Substitutions in a minibinder against a bacterial glyoxalase-family protein

The target is a bacterial glyoxalase/bleomycin resistance protein/dioxygenase.

Target sequence: MEHQDKSINYIEFPLLKTEETKSFYGSVFGWLFEDWGPNYISFSGAGVEGGFNGESGTPVQAPGVLVVLYAKDLAGTLATVREAGGKILQEIYSFPGGQRFHFADPNGNELAVWTEASS

Starting binder, 72 residues: SAEEFLRKVRELMRKAEGLRDEEKRREILEVLAKMERKLESGEAAADPKKMNILRHVFERMRQLYERARRAQ

Predicted structure:
Amino acid sequence: MEHQDKSINYIEFPLLKTEETKSFYGSVFGWLFEDWGPNYISFSGAGVEGGFNGESGTPVQAPGVLVVLYAKDLAGTLATVREAGGKILQEIYSFPGGQRFHFADPNGNELAVWTEASS
Amino acid sequence: SAEEFLRKVRELMRKAEGLRDEEKRREILEVLAKMERKLESGEAAADPKKMNILRHVFERMRQLYERARRAQ
Repeated sequence: MEHQDKSINYIEFPLLKTEETKSFYGSVFGWLFEDWGPNYISFSGAGVEGGFNGESGTPVQAPGVLVVLYAKDLAGTLATVREAGGKILQEIYSFPGGQRFHFADPNGNELAVWTEASS
Repeated sequence: SAEEFLRKVRELMRKAEGLRDEEKRREILEVLAKMERKLESGEAAADPKKMNILRHVFERMRQLYERARRAQ
């Protein structure tokens, strides 16, 4: 096993709603979860390993670090986010290089999803 | 190594037994026991992603232990 020097190695989000979080990211993005006691879940399948931490004193704040996910079908992903209980914070907009939207997950964490400009 | 990591897990388990906060003691010991079983089976050592998760979860438990210890 080899870690890449100076890379992002692990990401940890605040957690408020454990089962909803697993269901949301599992159904929308295919992430895989494991429970580690009542206040922590870990995930894989996201490109980087990470966790959601529900310990007292771990606030959910936006804006903070913005995690930007990638999806080939941006409009379809937005619809799936909405159907799974996510809140769309910014509808799809264009920028140099692609399109993006922002959502709040079940915990209130803001994320974005992007795709390349149409060919 | 997985063997060195397992020794650290077991050492923290021993320390956590001394916590007076019953809820924190139970949480920490439950998580560490699950981690111990995964390391003993050899399953975790065969998967770098699982080992990576275990290292970060262990550090999380170590910090929770330190906060609980300092509070007493």

All structures and binding outcomes here were predicted, with nothing measured in the lab.

The first design, P48V/I53L in the binder's third helix, was expected to be a weaker binder than the starting sequence. Valine touched target M1 as proline had, while leucine kept target S42 but traded E49 for W36. Binder N52 also lost its hydrogen bonds to target E49 and the N9 backbone. Either substitution could have been responsible, and neither was kept.

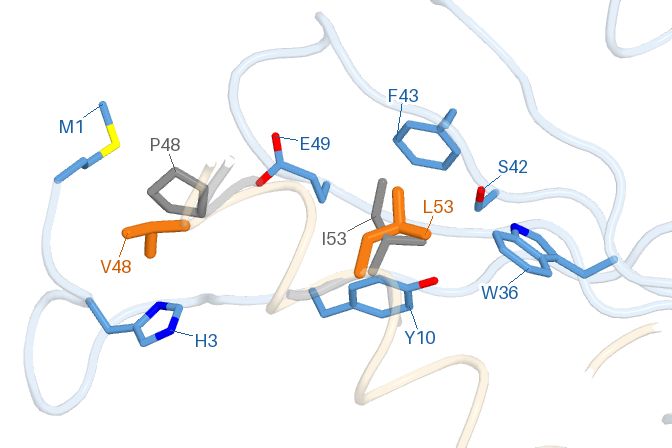
P48V/I53L near target M1, W36, S42 and E49, with old side chains gray, new ones orange and target residues blue. The close-ups each come from a single predicted structure, whose polar contacts are dashed; the text goes by what most predictions agree on, which may be fewer bonds.

R60Q, farther along that helix, left predicted binding unchanged. Arginine had packed against target Y40, hydrogen-bonded to N53 and formed a salt bridge with E55. Glutamine gave up the salt bridge but kept Y40 and N53 and added a hydrogen bond to target E12, so a positive charge seemed dispensable here. The parent sequence, meaning the best so far, stayed the same.

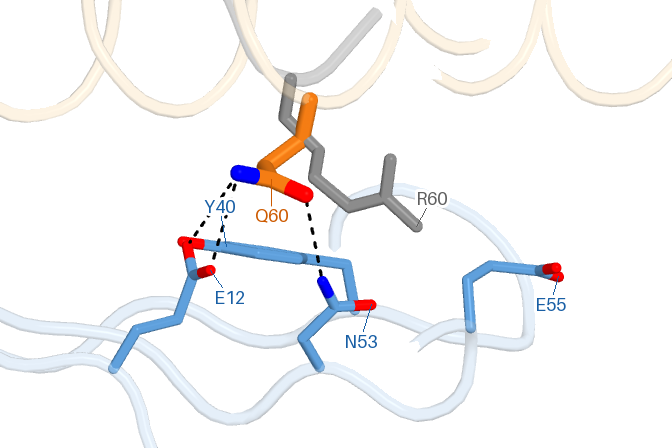
R60Q with target E12, Y40, N53 and E55.

I53M gave a predicted loss. Isoleucine had rested on target S42 and E49, whereas methionine touched only S42, and binder N52 lost the same hydrogen bonds as in the first design. This suggested that the side chain at 53 helped keep its neighbor in place.

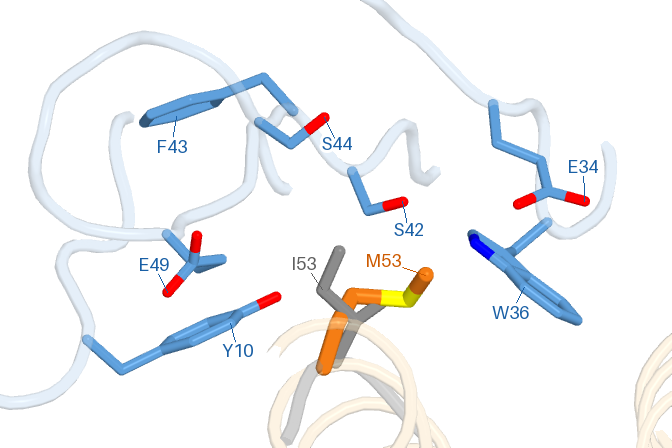
I53M with target S42, E49 and nearby residues.

With M61F, also in the third helix, predicted binding was improved. Methionine had made no consistent contact, but phenylalanine packed against target W36 and Y40, and a rigid ring plausibly suited these aromatic strand residues better than a flexible chain. Binder R60 gained a salt bridge to target E12 and lost its hydrogen bond to N53, while binder I53 came off S42. This design became the parent sequence.

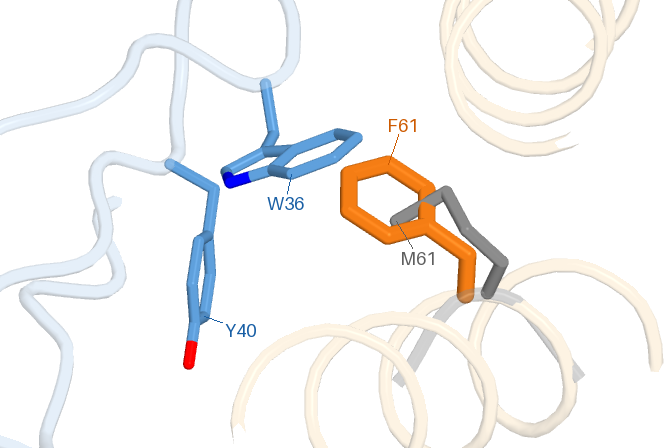
M61F with target W36 and Y40.

K24R, in the second helix, made no difference to predicted binding. Lysine only grazed target E55 in the parent sequence, and arginine formed a salt bridge with it. The new contact did not translate into a gain, and lysine stayed.

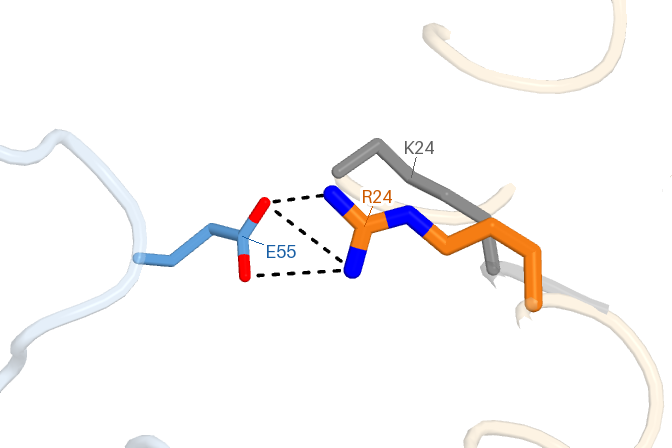
K24R with target E55.

V57Y produced a large predicted loss. Valine, in the third helix, had sat against target W36 and Y40, and with tyrosine the binder could not be placed reliably on the target. There were thus no trustworthy new contacts to read, but the likely problem was too much bulk in a snug site.

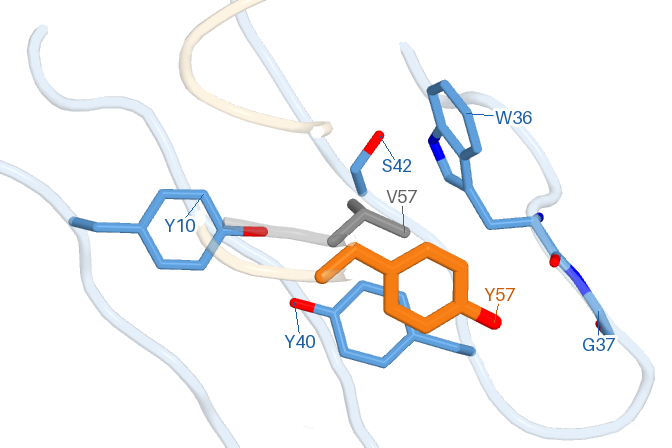
V57Y with target Y10, W36, G37, Y40 and S42.

E27R, in the second helix, was expected to help. Glutamate had packed on target P38 and hydrogen-bonded to N39. Arginine lost that hydrogen bond, kept P38 and formed a salt bridge with target E55, while binder F61 traded W36 for E55. Reversing the charge beside this acidic loop probably accounted for the gain, whereas K24R had only swapped one positive residue for another. E27R joined M61F in the parent sequence.

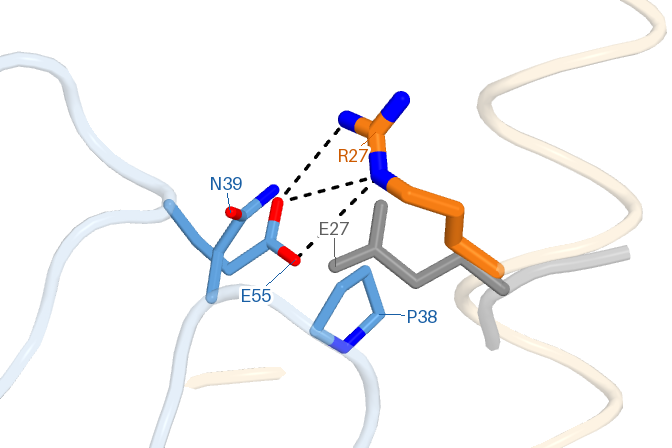
E27R with target P38, N39 and E55.

Predicted binding was reduced by I53Q. In place of isoleucine's packing on target E49, glutamine hydrogen-bonded to S42 and the F43 backbone, and binder K50 gained a salt bridge with target E34. Despite these additions, binder N52 again lost its bond to the target N9 backbone. That loss was shared by the leucine, methionine and glutamine designs, and may have mattered more than the new polar contacts.

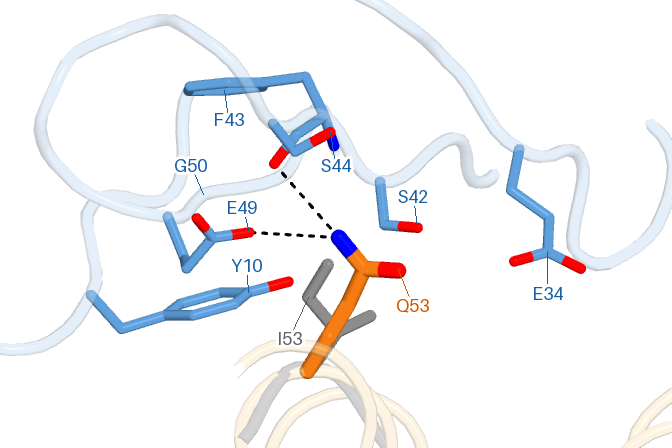
I53Q with target S42, F43, E49 and nearby residues.

R60E/L64F, both in the third helix, was expected to be a weaker binder. Glutamate still contacted target Y40 and N53, but put a negative charge beside E12, where arginine had made a salt bridge. Phenylalanine lay on target E55 as leucine had, and binder R67 gained a hydrogen bond to the E55 backbone. Repulsion was a reasonable explanation, although an effect of L64F could not be excluded.

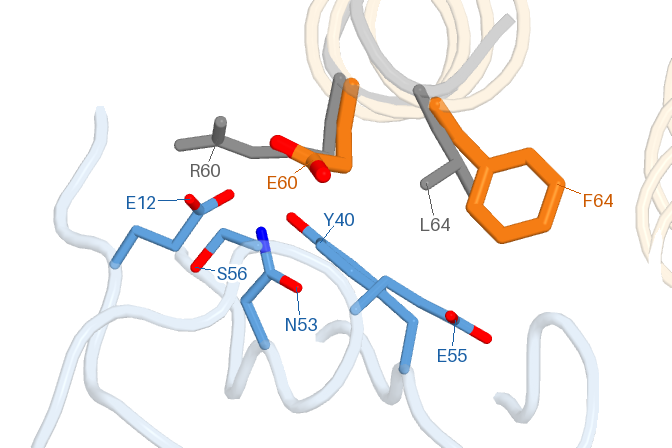
R60E/L64F with target E12, Y40, N53, E55 and S56.

L54V left predicted binding about where it was. Both side chains at this third-helix position packed on target W36, and with the smaller valine, binder I53 also reached W36 and S42. The extra packing brought no evident advantage.

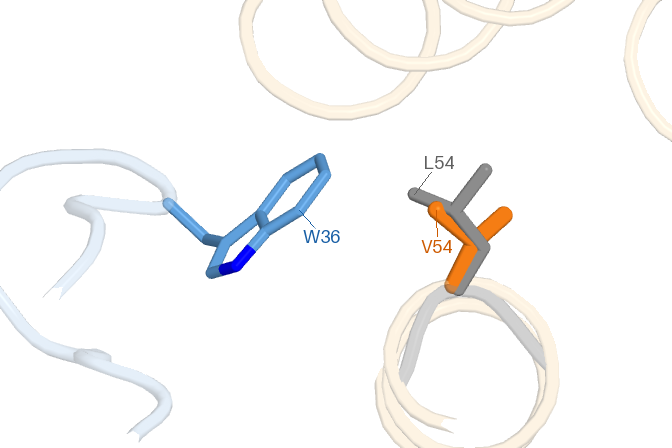
L54V with target W36.

For L54Q, too, predicted binding was unchanged. Glutamine lay against target W36 as leucine had, while binder R60 shifted its packing from target N53 to E12. Position 54 apparently tolerated both a smaller and a polar side chain, and the parent sequence kept leucine.

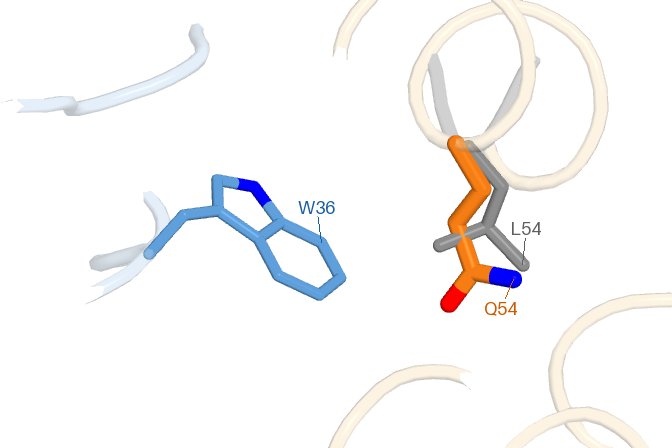
L54Q with target W36.

V57T was expected to hurt. Threonine packed on target W36 and Y40 just as valine had, and binder I53 regained S42, so the contacts alone did not explain the loss. Threonine has nearly valine's shape with a hydroxyl replacing one methyl, and tucking that polar group against aromatic rings was probably costly. Together with V57Y, this pointed to a site that favored a small, nonpolar residue.

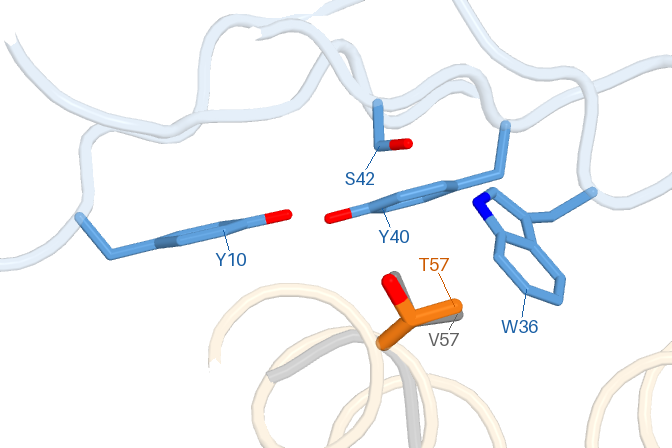
V57T with target Y10, W36, Y40 and S42.

R55K had no clear effect on predicted binding. The arginine, in the third helix, had only brushed target H3, and lysine made no lasting contact, as might be expected of a position at the edge of the interface.

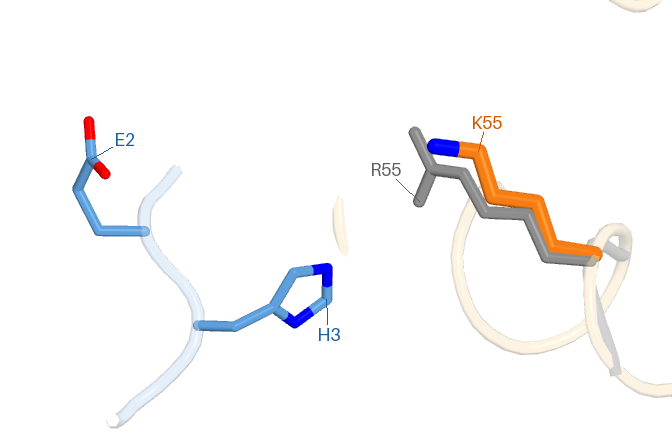
R55K with target E2 and H3.

K38E, in the second helix, also came out level in predicted binding. Lysine had formed a salt bridge with target E34 and packed on W36. Glutamate lost both and brought a like charge near E34, and binder K34 lost its hydrogen bond to the target D35 backbone. Binder K50, however, formed a salt bridge with target E34, which may have compensated. K38 was retained.

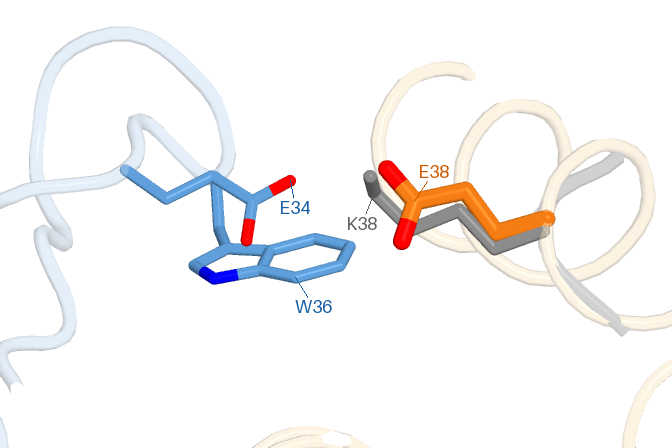
K38E with target E34 and W36.

I53V/F61A was expected to be a much weaker binder. Valine kept isoleucine's contact with target E49, but alanine made none of phenylalanine's contacts with Y40 and E55. Binder V57 also came off Y40, and binder R60 left target N53 and moved its salt bridge from E12 to E55. Removing the ring was the likelier cause, given the earlier gain from M61F, but I53V was never tried alone.

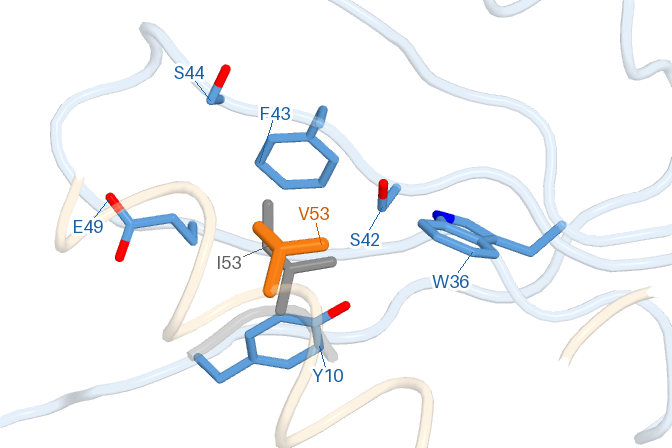
The I53V part of I53V/F61A, with target W36, S42, E49 and nearby residues.

K49V/R60A, both in the third helix, gave a predicted gain and was carried forward. Valine packed on target E49 as lysine had. Alanine kept Y40 but gave up arginine's salt bridge with target E12 and its packing on N53, while binder R67 now hydrogen-bonded to the target E55 backbone and packed on S56. A shorter side chain at 60 might have let the helix settle closer, but R67 had made that hydrogen bond in R60E/L64F too, and neither substitution could be credited on its own.

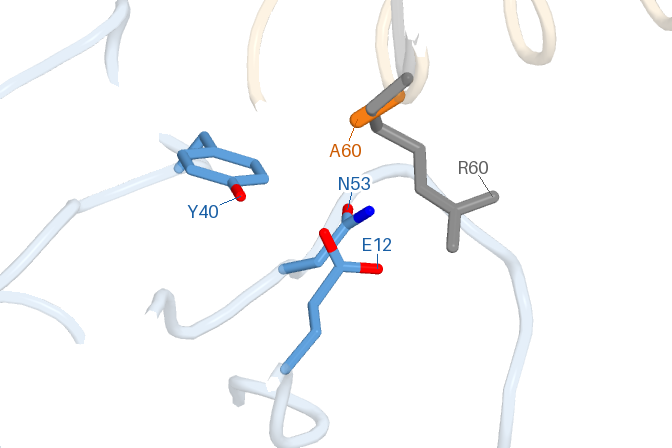
The R60A part of K49V/R60A, with target E12, Y40 and N53.

The best design overall was therefore E27R/K49V/R60A/M61F. It had a confidently modelled interface and was expected to be a much stronger binder than the starting sequence.

Final sequence: SAEEFLRKVRELMRKAEGLRDEEKRRRILEVLAKMERKLESGEAAADPVKMNILRHVFEAFRQLYERARRAQ

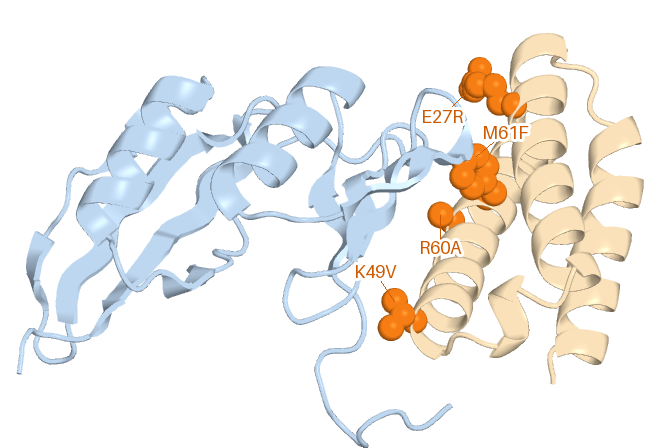
The final complex, with the target pale blue, the binder pale orange and the side chains changed from the start as orange spheres.

The predictions favored a binder that covered target W36 and Y40 with well-fitted nonpolar side chains, especially a small valine at binder position 57 and an aromatic ring at 61. Binder V31, M35 and L54 added packing on W36, though 54 was tolerant. They also favored a positive charge at 27 facing target E55, and isoleucine at 53 beside an N52 that kept its hydrogen bond to the target N9 backbone. Position 60 did not need arginine, and alanine there was favored in combination with valine at 49.

What they disfavored was bulk or polarity at 57, methionine or glutamine at 53 and, on less direct evidence, leucine at 53, loss of the ring at 61 and a negative charge at 60 beside target E12. The substitutions tried at 24, 38 and 55 mattered little, and an added salt bridge or hydrogen bond was no guarantee of better predicted binding.